# Reading a minibinder interface with UPF0102 protein HYR54_17260

A glutamine stands among the hydrophobic side chains of one helix in our target, UPF0102 protein HYR54_17260, and two separate parts of the starting 81-residue minibinder meet it there. The site extends from this helix to a neighboring loop, a strand and the target's C-terminal tail.

Target sequence: MAEHIRLGRRAEASAREFLKQHGYLIIAERYRWRGGEIDLIAREADCLVFIEVKSRSNHSHGLPEEAITSEKRRKLILTAQRYLSDHPTNLDTRFDVVALSQGKLRLYKNAFGLSDF

Starting binder: MKDIFKFFSEKEKEKLKELVKKMAKGEMEPEDFKLFKRLLKRLILAAFLKDNKKAEEYVFRLKKVKTVEELKKLGEEVLSE

Predicted structure:
């Protein structure tokens, strides 16, 4: 149990540094409301990005976004809607996934297919 | 049915009404167009929260919208759901 929590926090910390090196400006971490949580919220260019960090994937490197359940996707969308209600913006929005698998970080931009671009 | 305006403040609902009036009068500025697209995307995501394919289809169509007439038509479609 504690090992799971420590792995998740290390993955989030690694994802944060990885994203900074890729030009993301981190705006918020662990944004929570009673309907869900978003691991990271960032700005990348002219886009507001909602980020899920995954740390325990069984997939080959070609299938990480398929591991996100419909329920997890729904909660992420609802939480993003809550954030936008509380933090108005003119930016386009996007959902990204950062996967940590076998010690390697991978960035999947627009993982839900819901970007304006 | 679920309230697709659940996450809209009263200010945002009033802004949407103002944008619809501007659209009807042909008075949309570029920033009004961008804001309407952004608000409509939020409505699409709320309306199709349990239908990933439908949500993706509408968001894809929305990003291809270039004119006020296209925006009006898509908005009417979404609101009729």
């Amino acid at each position: 149990m504690a090992e799971h929590i420590r792995l998740g926090r290390r993955a989030e910390a690694s994802a944060r540094e990885f994203l900074k090196q890729h030009g993301y400006l981190i705006i918020a971490e662990r944004y929570r409301w009673r309907g869900g949580e978003i691991d990271l919220i960032a700005r990348e260019a002219d886009c507001l990005v909602f980020i899920e960090v995954k740390s325990r994937s069984n997939h080959s490197h070609g299938l990480p976004e398929e591991a996100i359940t419909s329920e997890k996707r729904r909660k992420l969308i609802l939480t993003a809607q809550r954030y936008l209600s509380d933090h108005p913006t003119n930016l386009d929005t996007r959902f990204d996934v950062v996967a940590l698998s076998q010690g390697k970080l991978r960035l999947y931009k627009n993982a839900f297919g819901l970007s304006d671009f | 049915m679920k309230d697709i305006f659940k996450f809209f403040s009263e200010k945002e609902k009033e802004k949407l009404k103002e944008l619809v009036k501007k659209m009807a009068k042909g008075e949309m500025e570029p920033e009004d167009f961008k804001l309407f697209k952004r608000l409509l995307k939020r409505l699409i995501l709320a309306a199709f929260l349990k239908d990933n394919k439908k949500a993706e289809e509408y968001v894809f169509r929305l990003k291809k919208v270039k004119t006020v007439e296209e925006l009006k038509k898509l908005g009417e479609e979404v609101l009729s759901e």

All structures and binding changes described here are a computational model's predictions, not experimental observations. Each mutant is made from, and compared with, the current lead, meaning the best design so far. Residues belong to the binder unless marked as the target's.

## E12->Y and R38->W

This double mutant scores below the starting design. E12, in helix 1, only grazes target L84, while R38, in helix 2, rests against target N90. The model cannot place the mutant reliably, and neither aromatic replacement can be blamed alone.

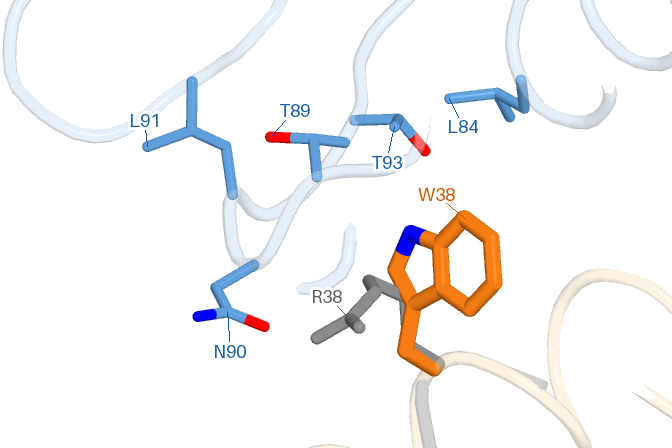
R38->W overlaid on the earlier pose near target T89, N90 and L91, with the old side chain gray, the new one orange and target residues blue. Throughout, dashed lines are the polar contacts of just the one model drawn; some don't hold up in repeat predictions, and the text doesn't count them.

## L49->F

Predicted binding is weaker. L49 sits in a loop and nestles against target R74, I77 and L78. The mutant's pose is uncertain, but phenylalanine is also hydrophobic, so size or shape is the likelier problem.

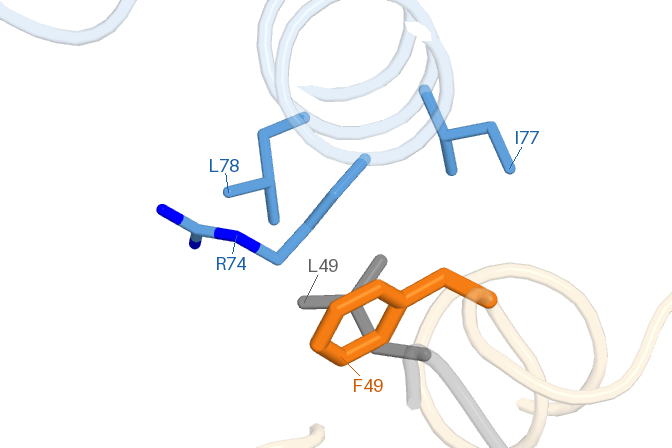
L49->F beside target R74, I77 and L78.

## R42->P

The calculation disfavors this edit. R42, in helix 2, lies against target L84 and hydrogen-bonds through its own backbone to target Q81. No dependable pose emerges, but proline lacks an amide hydrogen and plausibly distorts this helix.

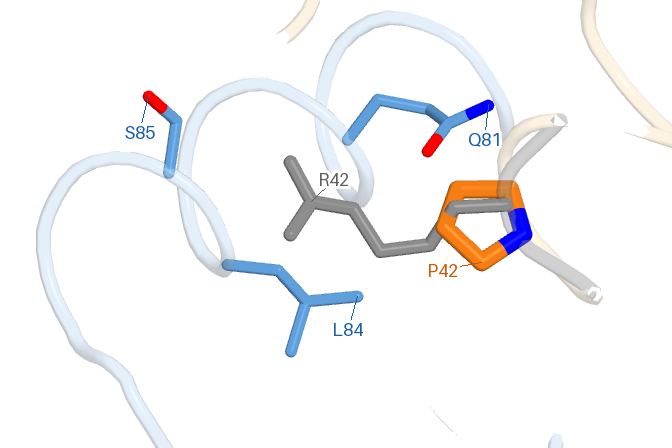
R42->P overlaid on the earlier pose, with target Q81, L84 and S85.

## K63->N

This mutant is inferior by the score. K63, in helix 3, touches target D116. A shorter, neutral asparagine may suit that acidic neighbor less well, though its own contacts are unresolved.

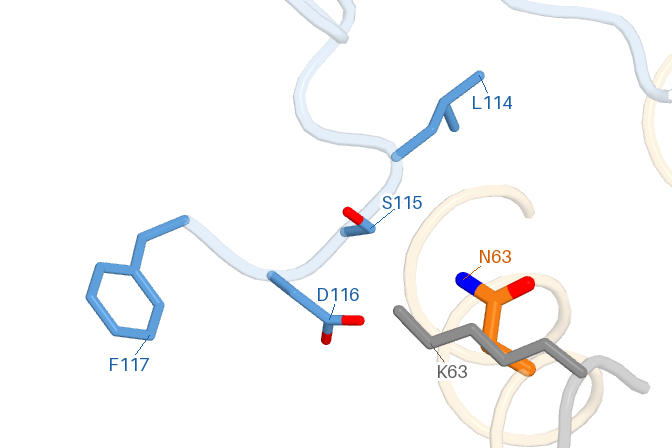
K63->N near target L114, S115, D116 and F117.

## F7->H

Histidine scores below phenylalanine here. The loop residue F7 contacts target W33, L78, Q81 and R82, and its backbone hydrogen-bonds to target S85. With no trustworthy pose for the mutant, the contacts leave the loss unexplained.

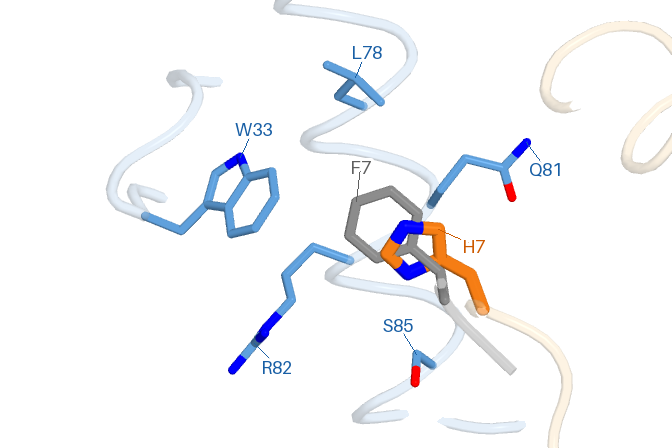
F7->H among target W33, L78, Q81, R82 and S85.

## R38->K and K41->E

The pair is disfavored by the calculation. R38 touches target N90, while K41, also in helix 2, hydrogen-bonds to the side chain of target T93 and the backbones of target T93 and L114. Glutamate cannot replace lysine as a hydrogen-bond donor, a possible cause, but the pose is uncertain and the two edits cannot be separated.

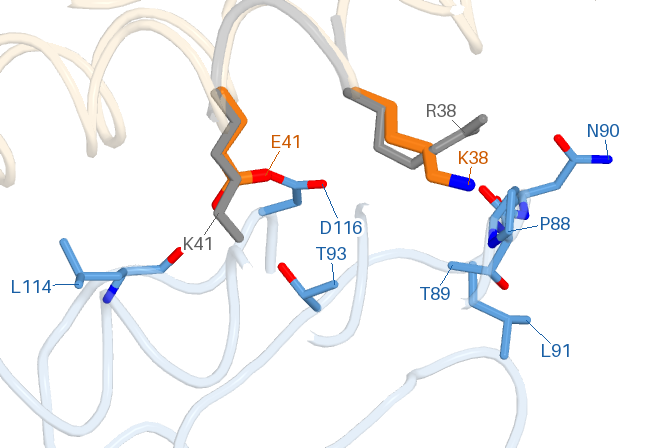
R38->K and K41->E overlaid on the earlier pose, near target N90, T93, L114 and D116.

## L45->G

Glycine gives weaker predicted binding. From helix 2, L45 bridges target I77 and L114, linking the target's helix and tail. The mutant cannot be placed with confidence, but glycine presumably gives up this hydrophobic bridge and may loosen helix 2.

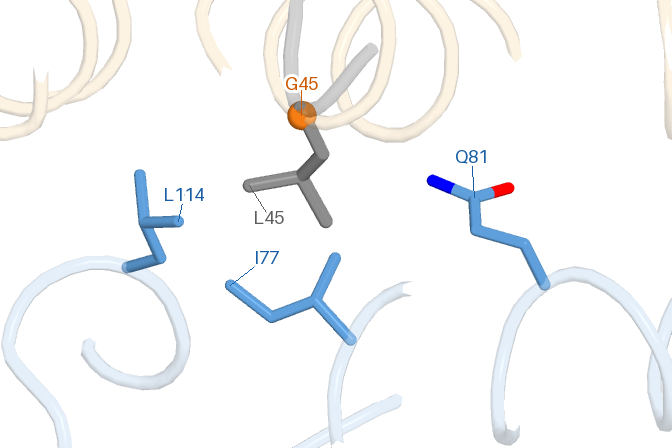
L45->G with target I77, Q81 and L114.

## F7->V and N52->E

This mutant scores far above the starting design and becomes the current lead, carrying both edits forward. V7 touches less of the target than F7 does, keeping target Q81 and the backbone hydrogen bond to target S85. In helix 3, N52's hydrogen bond to target R73 gives way to one from E52 to target S70, with E52 still lying against that arginine.

Elsewhere, E12 gains a hydrogen bond to target S85, R42 gains one to the backbone of target Q81, and K37 meets target F117. K41 loses its bond to the backbone of target L114. An acid beside an arginine may help, and a smaller residue at position 7 may let the binder settle differently, but neither edit can take sole credit.

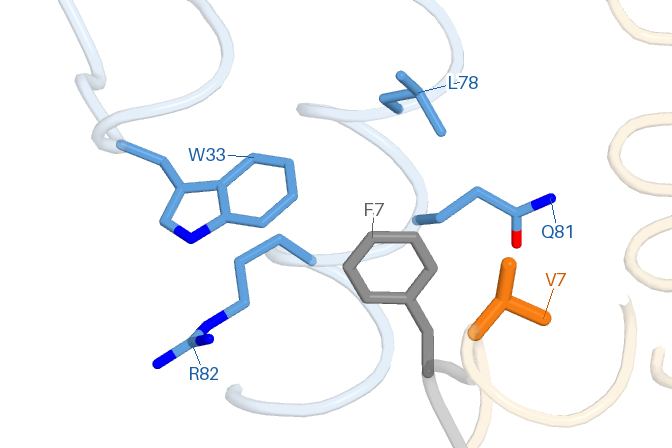
F7->V among target W33, L78, Q81 and R82.

## V7->E

Glutamate is inferior to the current lead's valine by the score. E7 keeps valine's contacts and adds target W33, but K37 leaves target F117 and R42 loses a hydrogen bond to target S85. Those losses, or the cost of partly burying a charge, may outweigh the added contact.

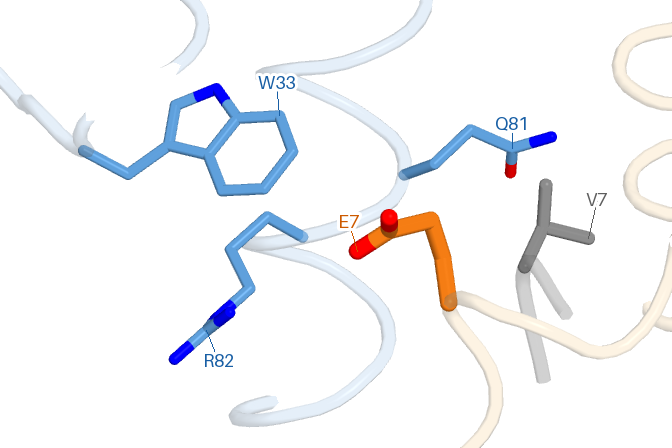
V7->E near target W33, Q81 and R82.

## K41->S and E52->W

Predicted binding is far weaker. In the current lead, K41 hydrogen-bonds to target T93 and the backbone of target S115 and touches target F117, while E52 engages target S70 and R73. Serine lacks lysine's reach and tryptophan lacks glutamate's charge. Either could matter, and there is no reliable pose to consult.

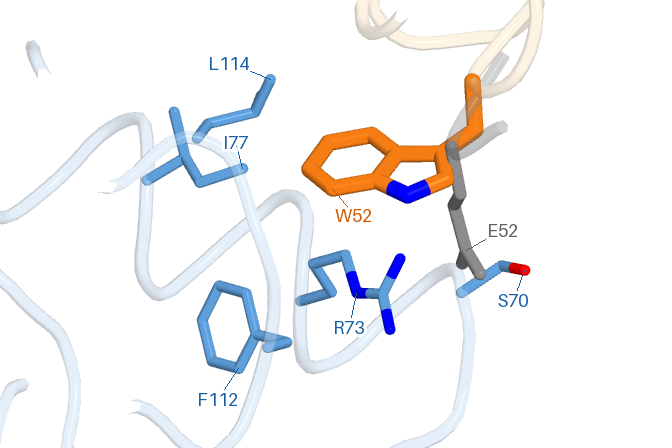
E52->W with target S70, R73, I77, F112 and L114.

## R38->Y

The calculation strongly disfavors tyrosine. R38 lies along target N90 and hydrogen-bonds to its backbone. The new arrangement is unresolved, but a rigid ring may follow this loop less well than a long, flexible arginine.

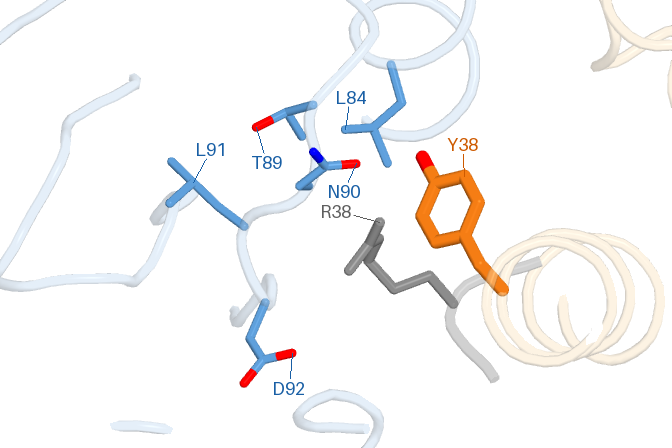
R38->Y beside target T89, N90, L91 and D92.

## L62->F

This mutant scores far below the current lead. L62, in helix 3, makes a hydrophobic contact with target F117. A larger side chain might crowd that contact or the binder's own core, although the model offers no firm pose to check.

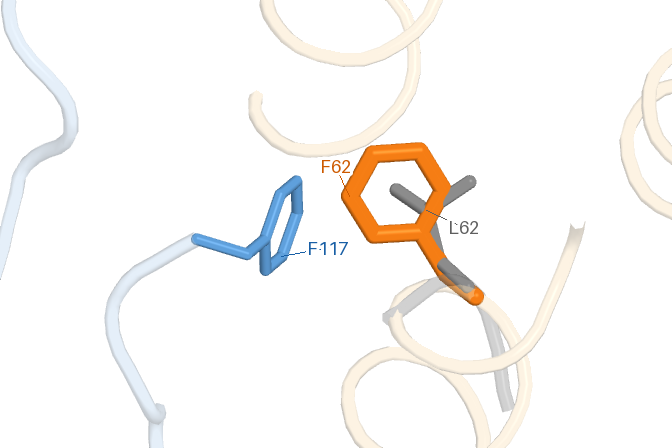
L62->F overlaid on the earlier pose, with target F117.

## R42->G

By the score, glycine is far inferior. R42 now hydrogen-bonds to target Q81 and S85 and rests on target Q81 and L84. The mutant's placement is uncertain, but removing the side chain probably dismantles most of this network.

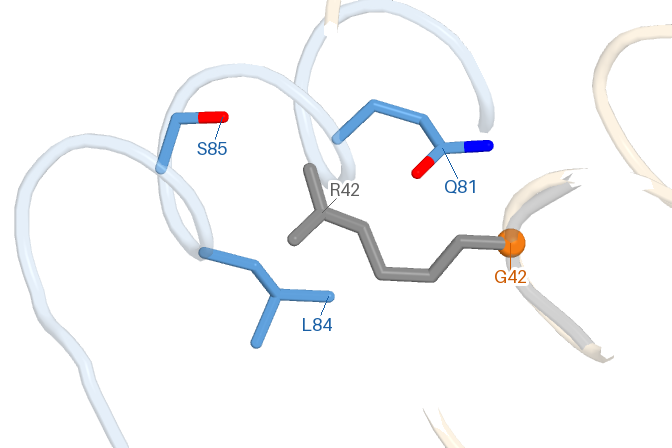
R42->G overlaid on the earlier pose, beside target Q81, L84 and S85.

## E52->D

Predicted binding is much weaker with aspartate. One methylene shorter, D52 loses E52's contact with target S70, yet still touches target R73 and forms a salt bridge with it. Side-chain length seems to matter beyond charge, though these contacts do not clearly explain so large a drop.

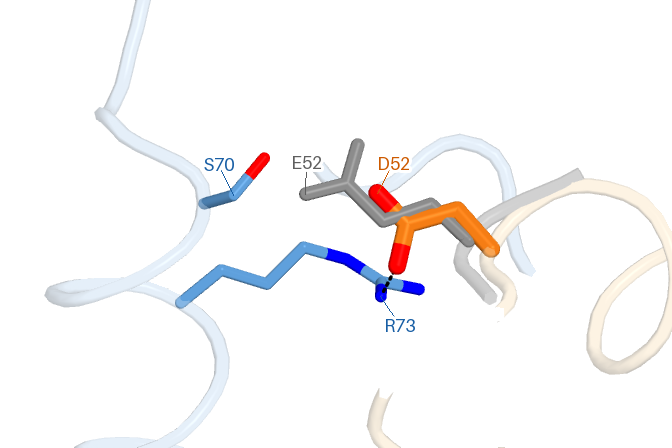
E52->D with target S70 and R73.

## E56->Q

Glutamine is favored by the calculation, and the edit joins the current lead. In helix 3, E56 touches target F112 and G113. Q56 stays against target G113 and hydrogen-bonds to the backbone of target F112. An amide can donate to a backbone carbonyl where a carboxylate cannot, which may explain the gain.

Salt bridges also appear from K41 to target D116 and from E52 to target R73. Meanwhile K37 and K41 leave target F117, and K41 loses its bond to the backbone of target S115.

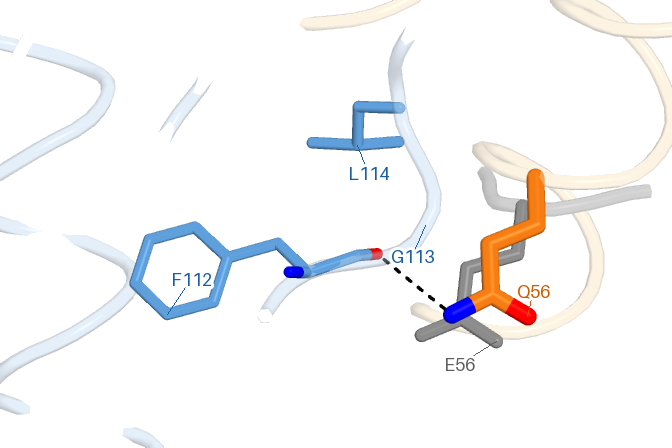
E56->Q beside target F112, G113 and L114.

## R42->W and V59->Y

Together these edits score far below the current lead. R42 holds the network around target Q81, and V59, in helix 3, sits against target L114 and D116. Either bulky ring could crowd the interface, but no credible pose shows which, if any, does.

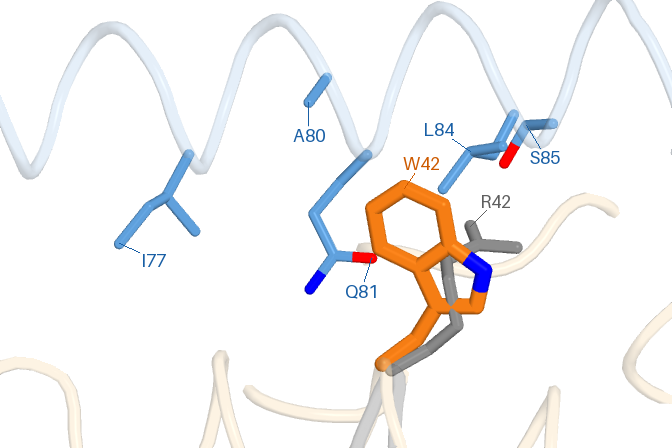
R42->W overlaid on the earlier pose, near target I77, A80, Q81, L84 and S85.

## L49->Y and E52->D

This combination is strongly disfavored by the calculation. L49 contacts target R74, I77 and L78, and E52 pairs with target R73, while the mutant's contacts are undetermined. E52->D alone is costly in the previous lead, so tyrosine's share is unknown.

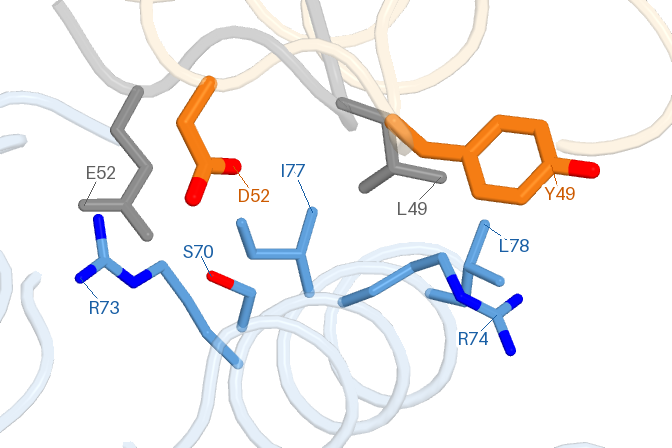
L49->Y and E52->D with target S70, R73, R74, I77 and L78.

## R38->T

Threonine makes predicted binding far weaker. T38 still touches target N90, hydrogen-bonding to its backbone instead of its side chain. K41 trades its salt bridge with target D116 for contact with target F117, and Q56 leaves target G113. However, K34 now touches target N90 and the backbone of S9 bonds to target S85. These mixed changes do not readily account for the size of the loss.

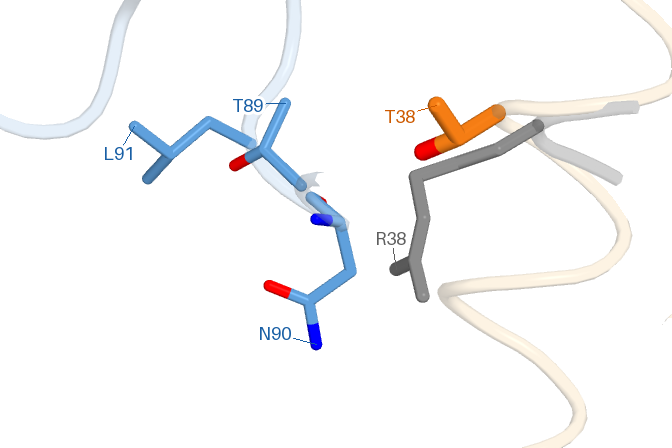
R38->T beside target T89, N90 and L91.

## The final design and what the target wants

The best design overall carries F7->V, N52->E and E56->Q. It scores far above the start, and the model is confident in its interface.

Final binder: MKDIFKVFSEKEKEKLKELVKKMAKGEMEPEDFKLFKRLLKRLILAAFLKDEKKAQEYVFRLKKVKTVEELKKLGEEVLSE

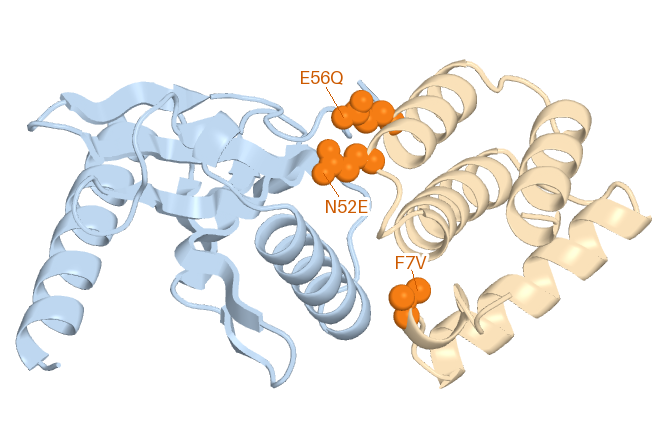
The whole final complex, with the target pale blue, the binder pale orange and the side chains that differ from the start as orange spheres.

The predictions favor an aliphatic center: L45 between target I77 and L114, L49 against target R74, I77 and L78, and V59 on target L114. Around it they favor long, positively charged side chains, with R38 at target N90, K41 at target T93, L114 and D116, R42 at target Q81, L84 and S85, and K63 at target D116 and F117. Support for K41 and V59 is less direct, since each is changed only alongside another edit.

At position 52, the calculation prefers glutamate to aspartate for facing target R73. At position 56, it prefers a neutral hydrogen-bond donor for the backbone of target F112. At position 7, compact valine is favored over glutamate, and its backbone joins E12 in bonding to target S85.

The predictions argue against proline or glycine at position 42, glycine at 45, phenylalanine in place of L49 or L62, tyrosine or threonine at 38, and asparagine at 63. They appear to reward side-chain length and shape as well as chemical class, so even a conservative edit needs checking.